# Mutations in a nanobody designed against a Verrucomicrobiae sulfurtransferase

The target was a sulfurtransferase from Verrucomicrobiae, possibly a single domain of it: MKKIIALIAVIFAVNVQAGEYPDISIADLEKAIKSGKVAIIDVNGKNSYTKRGHIPGAVSFSNKDALAKQLSKVGKDTLVVAYCGSSRCSAYKRGASAAEALGYKNVKHLSAGIAGWIKAGKKVAKK

The starting binder was a nanobody of 113 residues: QVQLVESGGGLVQPGRSLRLSCAASGYIDDIALMAWYRQAPGKQRELVASIVFDFFTKYADSVKGRFTISRDNGKNTVYLQMNSLKPEDTAVYYCNVDKKDYWGQGTQVTVSS

Folding the sequences together gives this model.
């Protein structure tokens, strides 16, 4: 009796966290970049990544080989930050969910996106 | 809305190979995680292999070195190459996307002398 009930409860608990990722501020992301202890995923498409620019060190979600290479260089407890255009954009969830599926345990979202990053006067890379 | 159609199963002798395919329709965007599960008679459905993008793979210990999961870049079709098949691999094989509770009919694999 109790074993069956416990199995059901475990099944429900496993489903609770899908699709929700804590936010990170621009300031905290800058600190993480300076420490070198972060992987950053730009989920804005290839044209935005190269022309509007991306957060320094970010790899485009559109470039699966580069993304795989970057992620393979860091441990599963390393902070992974996904972002897209602005606070109105949810496309970051595709990058965040991929990192989560790969077993990265510390996945966050930069809600400011690339637009907020630029508005805050921060440097971008275009390569 | 998502439909999963598995194919490629059959009856084979031990030591032979099969290649399973699964097409996921109803998706127009990126699917991050695709996977193969199997269910033998009287057993729970179990993960066999999973792939994130077309690159990162994970395998059940019982199939490592014998099975290979793959998918074409940008397609919603996942494959399972099953080599050196054993009677213990006999099961209905199901594919899955993003760990959603959507299942097709599956494809039967029977490994028998």
């Amino acid at each position: 009796m109790k074993k069956i009930i416990a199995l059901i409860a475990v099944i429900f608990a496993v489903n609770v966290q899908a699709g929700e990722y804590p936010d990170i501020s621009i300031a905290d992301l800058e600190k993480a970049i300076k420490s070198g202890k972060v992987a950053i995923i730009d989920v804005n498409g290839k044209n935005s990544y190269t022309k509007r620019g991306h957060i320094p060190g970010a790899v485009s979600f559109s470039n699966k080989d580069a993304l795989a290479k970057q992620l393979s260089k860091v441990g599963k407890d390393t902070l992974v930050v996904a972002y897209c255009g602005s606070s109105r954009c949810s496309a970051y969830k595709r990058g965040a969910s991929a990192a989560e599926a790969l077993g990265y345990k510390n996945v966050k979202h930069l809600s400011a996106g690339i637009a907020g990053w630029i508005k805050a006067g921060k440097k971008v890379a275009k390569k | 809305q998502v439909q999963l159609v598995e194919s490629g199963g059959g009856l084979v002798q031990p030591g032979r190979s099969l290649r399973l395919s699964c097409a996921a329709s109803g998706y127009i965007d990126d699917i991050a995680l695709m996977a193969w599960y199997r269910q033998a008679p009287g057993k729970q459905r179990e993960l066999v292999a999973s792939i994130v993008f077309d690159f990162f793979t994970k395998y059940a210990d019982s199939v490592k070195g014998r099975f290979t999961i793959s998918r074409d870049n940008g397609k919603n079709t996942v494959y399972l190459q099953m080599n050196s098949l054993k009677p213990e691999d006999t099961a209905v094989y199901y594919c899955n996307v993003d760990k959603k509770d959507y299942w097709g009919q599956g494809t039967q694999v029977t490994v028998s002398s």

The site considered here was mostly helical. One stretch of the target contributed Lys64, Asp65, Leu67, Ala68 and Leu71, another contributed Lys93, Arg94, Ser97, Ala98, Ala101 and Leu102, and Phe61 lay in a loop. Residues are numbered sequentially along each chain, without an antibody numbering scheme.

All structures were computed, and every effect on binding is a prediction drawn from them, not a measurement. The starting nanobody could not be placed on the target with confidence. Each step mutated the best design so far and was compared with it.

## Val52→Met

Val52→Met, in the binder's CDR2, was a predicted downgrade to binding. It exchanged a short, branched hydrophobic side chain for a long, flexible one. Neither version had a reliable position on the target, so no contact could explain the difference.

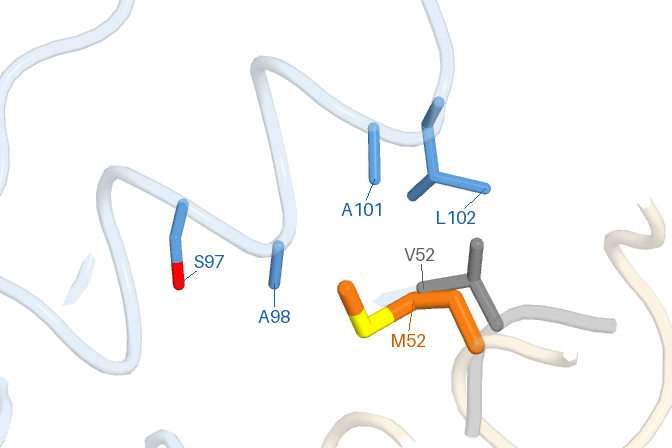
Val52→Met near target Ser97, Ala98, Ala101 and Leu102, with the old side chain in gray, the new one in orange and target residues in blue. Only one of the repeated predictions is pictured each time, with dashes for its possible hydrogen bonds; the text counts only contacts that most of the models share.

## Val52→Tyr

The Val52→Tyr variant was expected to bind more weakly than the starting design. A large aromatic ring at this CDR2 position left the docking just as uncertain, and valine stayed.

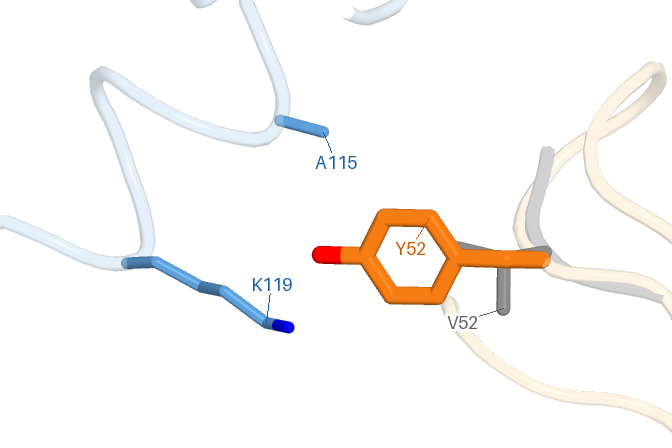
Val52→Tyr with target Ala115 and Lys119, the old binder laid onto the new pose.

## Asp98→Asn

Following Asp98→Asn, the binder was predicted to hold the target more tightly, and the mutation was carried forward. It removed a negative charge from CDR3 while preserving the side chain's size. The nanobody now had a recognizable placement, but Asn98 made no consistent contact with the target, so the benefit was presumably indirect.

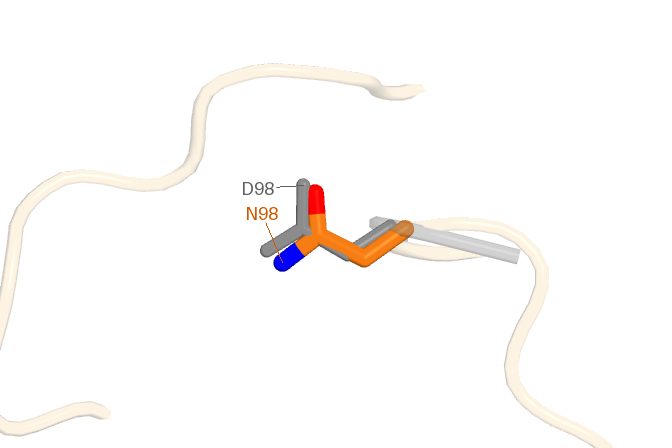
Asp98→Asn with the old binder laid onto the new pose and no target residue close enough to draw.

## Asp30→Ile

The Asp30→Ile change helped predicted binding and was retained. In CDR1, Asp30 had formed a salt bridge with target Arg94. Isoleucine instead rested against target Lys93, whose long hydrocarbon stem can accommodate a nonpolar neighbor. The binder also moved on the target, so the gain may have reflected the new arrangement as much as this local exchange.

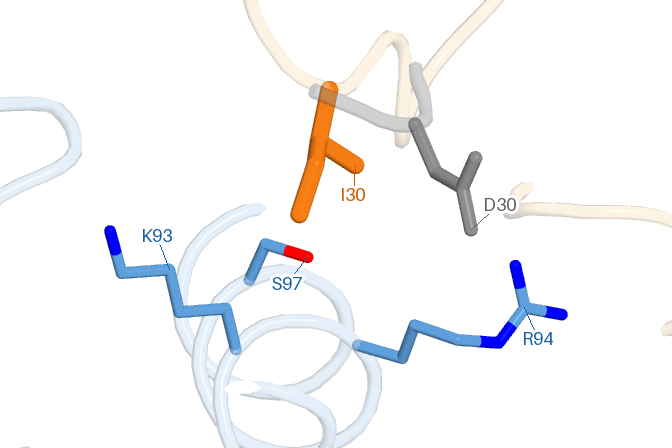
Asp30→Ile beside target Lys93, Arg94 and Ser97.

## Phe55→Asp

Phe55→Asp amounted to a severe downgrade in modeled binding. The CDR2 phenylalanine had lain against target Phe61 and Lys64, and with aspartate the complex no longer had a dependable arrangement. Although aspartate could in principle pair with the lysine, that possibility apparently did not compensate for losing the ring's broad nonpolar surface.

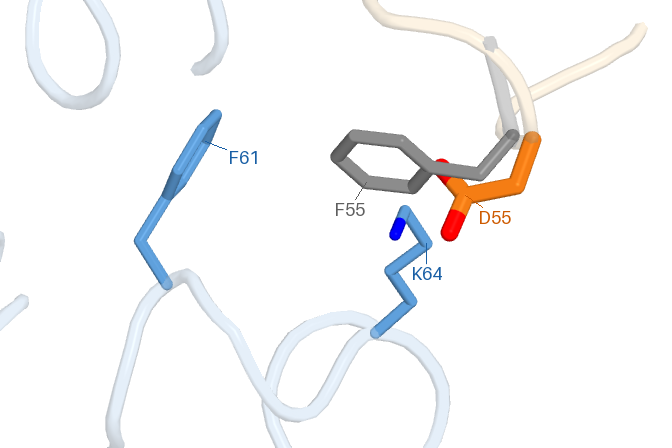
Phe55→Asp near target Phe61 and Lys64, the variant laid onto the earlier design's pose.

## Lys99→Ile

The Lys99→Ile variant was predicted to bind more weakly than the best design so far. Lys99, in CDR3, had only grazed target Ala101. Isoleucine kept no stable contact, and the binder changed position. So marginal a contact explained little of the decline, and lysine was kept.

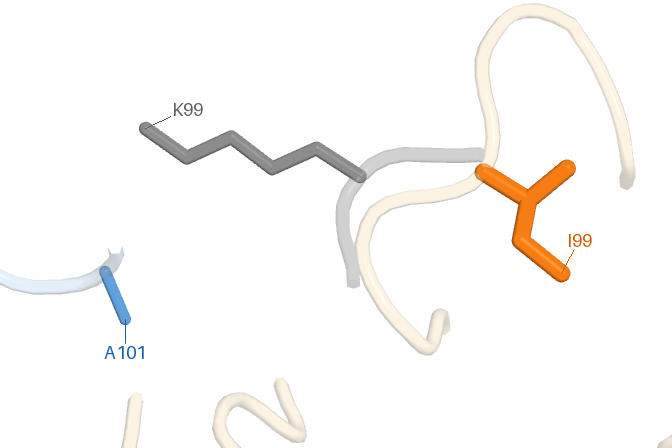
Lys99→Ile near target Ala101.

## Val52→Ala

After Val52→Ala, the binder was expected to bind far less tightly. In the best design so far, Val52 sat against target Ala98, Ala101 and Leu102, a hydrophobic patch along one helix. The alanine variant could not be docked reliably, probably because a lone methyl group left that patch underfilled. Since methionine and tyrosine had also fared worse, albeit in the starting design, fit seemed to matter more than bulk.

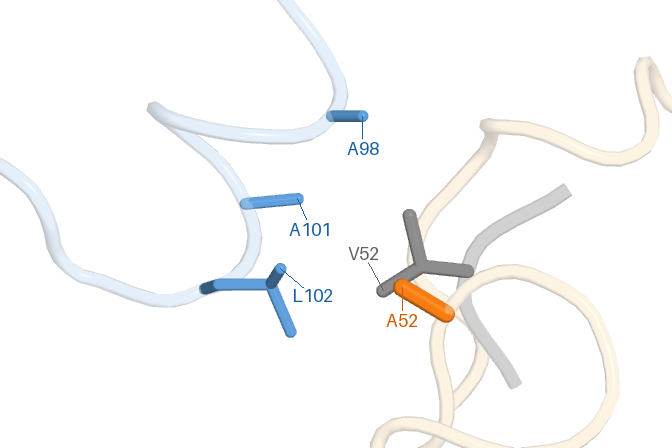
Val52→Ala facing target Ala98, Ala101 and Leu102.

## Asp54→Tyr

The Asp54→Tyr change badly hurt predicted binding. Asp54 had no persistent target contact, yet the tyrosine variant lost its defined placement, a result the contacts did not explain. Aspartate often stabilizes tight turns, so it may have shaped CDR2 for the neighboring residues that did touch the target.

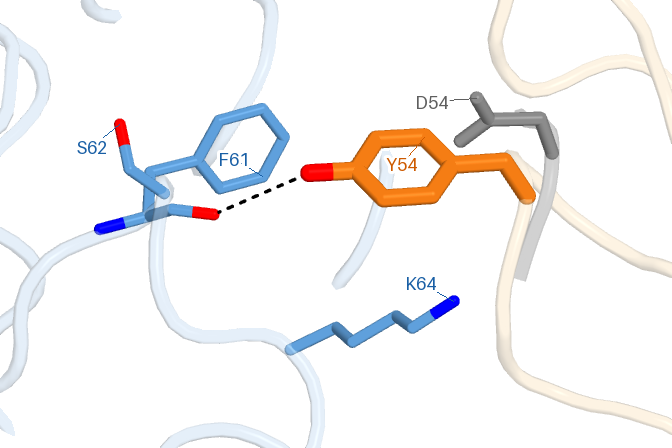
Asp54→Tyr near target Phe61, Ser62 and Lys64.

## Phe53→Glu

Phe53→Glu was a predicted upgrade to binding and joined the design. Phe53, in CDR2, had contacted target Phe61, Arg94 and Ala98. Glutamate gave up Ala98 but still lay against Phe61 and Arg94, reached Lys64 and formed a salt bridge with Arg94. Nearby, the binder's Phe55 exchanged its contact with target Phe61 for one with Asp65.

An acid plausibly suited this spot between basic residues, with its methylene groups preserving some packing. It also gave target Arg94 a charged partner again, a role the binder's Asp30 had once filled.

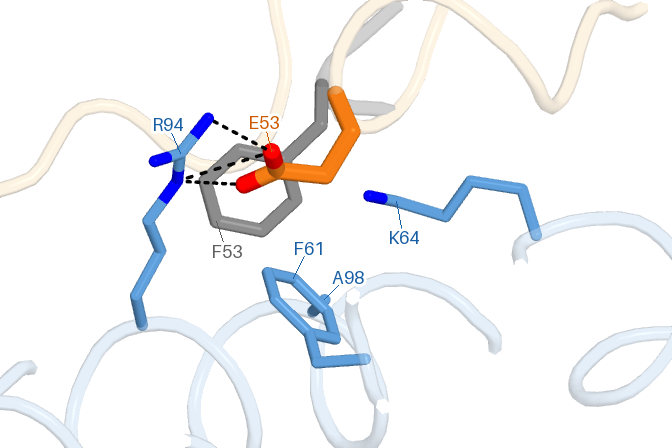
Phe53→Glu among target Phe61, Lys64, Arg94 and Ala98, the old binder laid onto the new pose.

## Asn98→Arg

The Asn98→Arg variant was expected to show much weaker binding than the best design so far. Asn98 had no lasting contact to lose, but arginine left the binder's location uncertain. The contacts offered no reason for this. With asparagine outperforming both aspartate and arginine, this CDR3 position may have preferred a compact, neutral side chain.

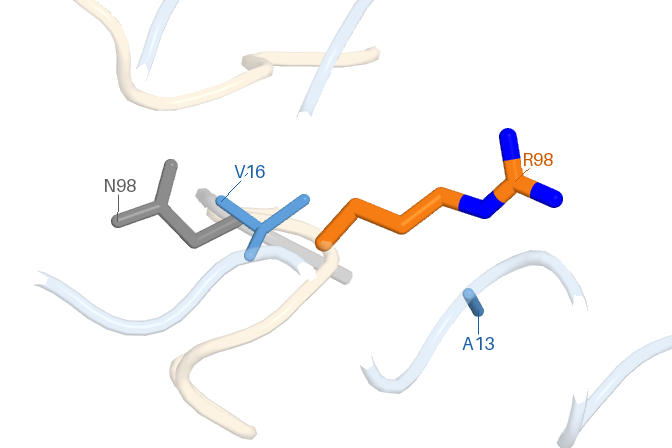
Asn98→Arg with target Ala13 and Val16, the variant laid onto the earlier design's pose.

## Phe56→Lys

With Phe56→Lys, the binder was predicted to bind much less tightly. Phe56, in CDR2, had covered target Leu67, Ala68 and Leu102, bridging the two helical stretches. The lysine variant had no trustworthy binding mode. A flexible, charged side chain was probably a poor match for this nonpolar surface, particularly with target Lys64 nearby.

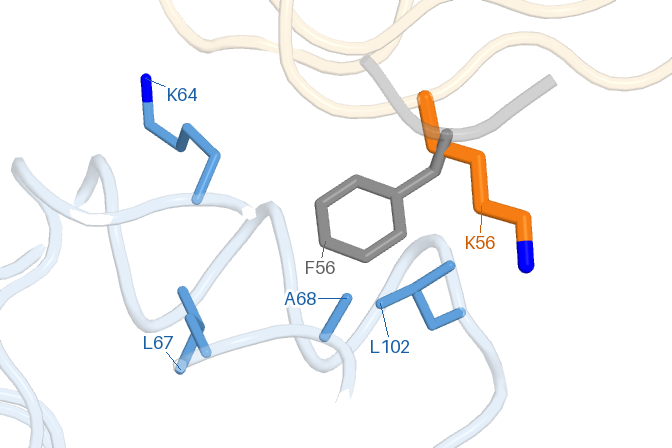
Phe56→Lys near target Lys64, Leu67, Ala68 and Leu102.

## Phe56→Trp

The Phe56→Trp change improved modeled binding and was carried forward. Tryptophan preserved the contacts with target Leu67, Ala68 and Leu102 and extended to Lys64, while the binder's Phe55 gained a contact with Ala68. The larger ring system appeared to cover the hydrophobic surface more fully, with room to lie along the lysine's stem.

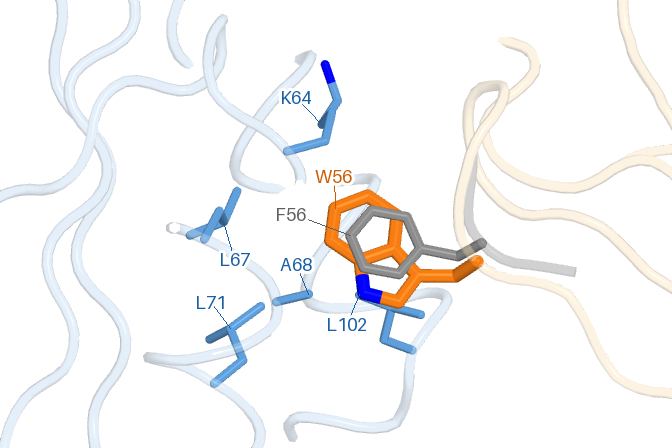
Phe56→Trp beside target Lys64, Leu67, Ala68, Leu71 and Leu102.

## Asp101→Glu

Asp101→Glu counted as a downgrade to predicted binding. It lengthened a CDR3 side chain by one methylene without altering its charge. Neither residue touched the target consistently, although the binder settled differently after the mutation. The cause was not evident from the contacts, and aspartate remained.

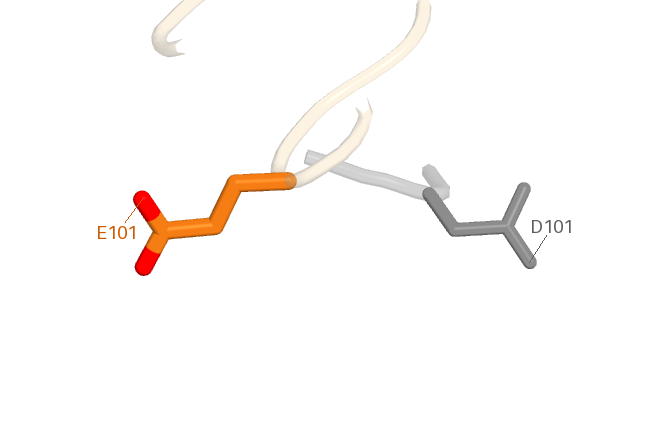
Asp101→Glu with the old binder laid onto the new pose and no target residue near enough to draw.

## Trp56→Thr

The Trp56→Thr variant was predicted to bind far more weakly than the best design so far. Tryptophan had spanned target Lys64, Leu67, Ala68 and Leu102, a distance that the small, partly polar threonine could hardly cover, and no convincing complex emerged. Together with the lysine result, this suggested that the position needed a large hydrophobic face.

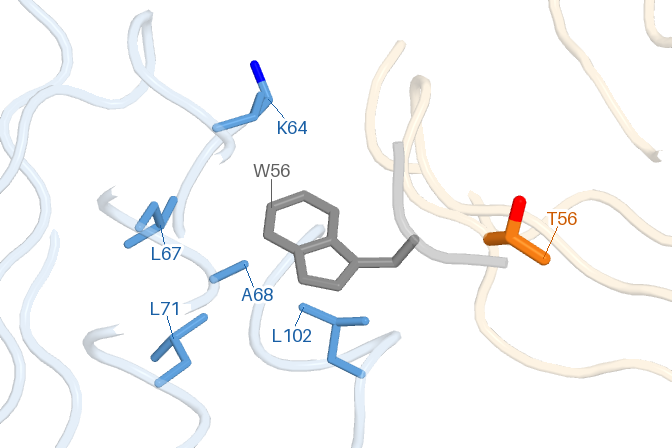
Trp56→Thr near target Lys64, Leu67, Ala68, Leu71 and Leu102, the variant laid onto the earlier design's pose.

## Glu53→Tyr

Following Glu53→Tyr, the binder was expected to grip the target far less tightly. Tyrosine contacted target Phe61, Arg94 and Ala98, as phenylalanine once had, and added a hydrogen bond to Ser97. However, the salt bridge to Arg94 and the contact with Lys64 disappeared. The binder also shifted, and its Phe55 came away from target Asp65 and Ala68. The new hydrogen bond apparently could not offset these losses, and glutamate had now outperformed both aromatic residues tried here.

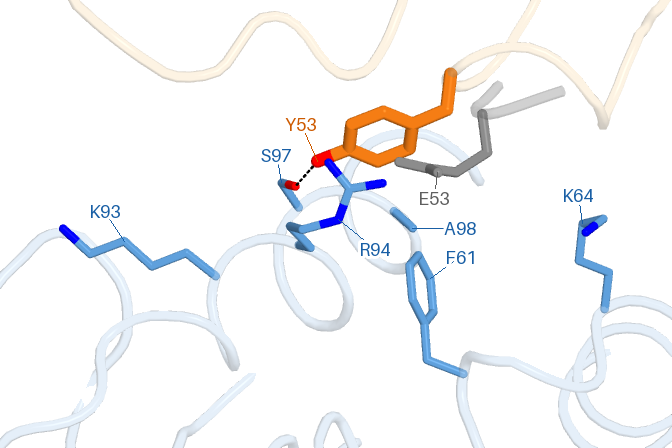
Glu53→Tyr among target Phe61, Lys64, Lys93, Arg94, Ser97 and Ala98.

## Val52→Trp

The Val52→Trp change sharply reduced predicted binding. Valine had fitted against target Ala98, Ala101 and Leu102, whereas tryptophan left the nanobody without a well-defined position. The ring was probably too large for the space against the helix. Both smaller and larger replacements had thus fallen short of valine.

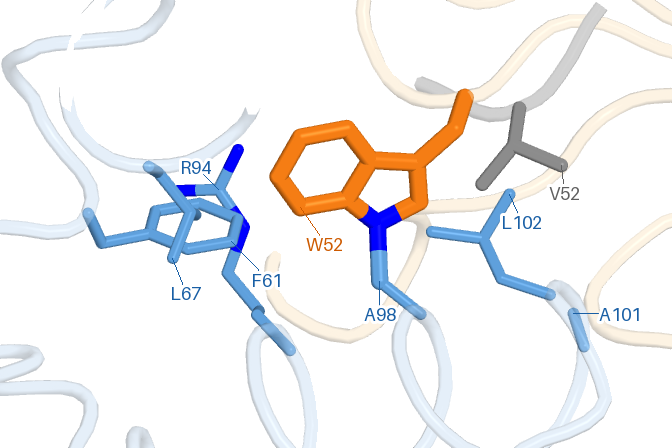
Val52→Trp near target Phe61, Leu67, Arg94, Ala98, Ala101 and Leu102.

## Phe55→Asn

Phe55→Asn was a large downgrade to computed binding. Phe55 by then lay along target Lys64, Asp65 and Ala68, and its replacement made the docking unreliable. Neutral asparagine fared poorly just as aspartate had, which pointed to loss of the ring, more than added charge, as the likely problem.

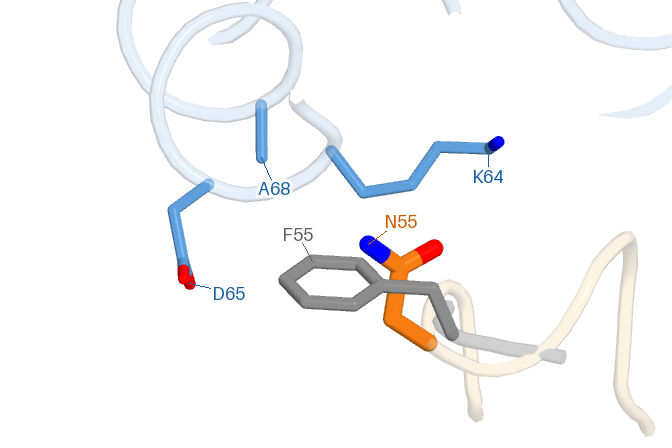
Phe55→Asn near target Lys64, Asp65 and Ala68, the variant laid onto the earlier design's pose.

## The resulting design and the target's preferences

The best design overall carried Asp30→Ile + Phe53→Glu + Phe56→Trp + Asp98→Asn: QVQLVESGGGLVQPGRSLRLSCAASGYIDIIALMAWYRQAPGKQRELVASIVEDFWTKYADSVKGRFTISRDNGKNTVYLQMNSLKPEDTAVYYCNVNKKDYWGQGTQVTVSS

It was predicted to bind far better than the starting nanobody, and its interface was modeled with confidence.

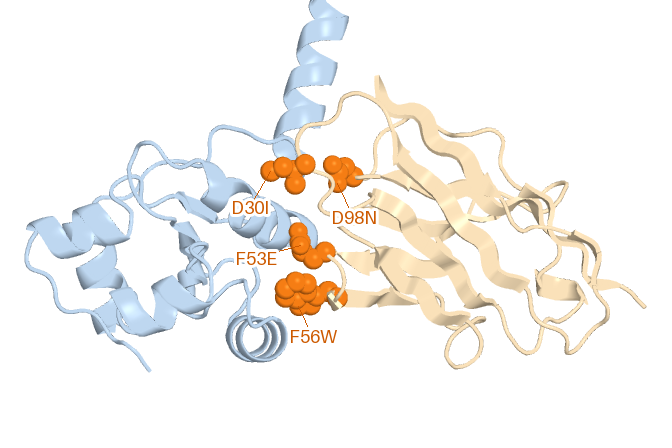
The whole final complex, with the target in pale blue, the binder in pale orange and side chains that differ from the start as orange spheres.

CDR2 carried most of the interface, and the predictions favored a distinct side chain at each of its contact positions. Binder position 52 was best served by a compact, branched valine against target Ala98, Ala101 and Leu102. Position 53 favored glutamate, paired with target Arg94 and lying against Phe61 and Lys64. Position 55 favored phenylalanine along target Lys64, Asp65 and Ala68, and position 56 a large aromatic residue, preferably tryptophan, across Lys64, Leu67, Ala68 and Leu102. CDR1 added support through the nonpolar Ile30 on target Lys93 and through Ala32, which was never varied, on Ser97.

The predictions argued against shrinking or enlarging the binder's Val52, placing an aromatic residue at 53, or replacing the rings at 55 and 56 with polar or charged side chains. They also favored keeping the binder's Asp54, Asn98, Lys99 and Asp101, since mutations there lowered predicted binding even though these residues had little or no contact with the target.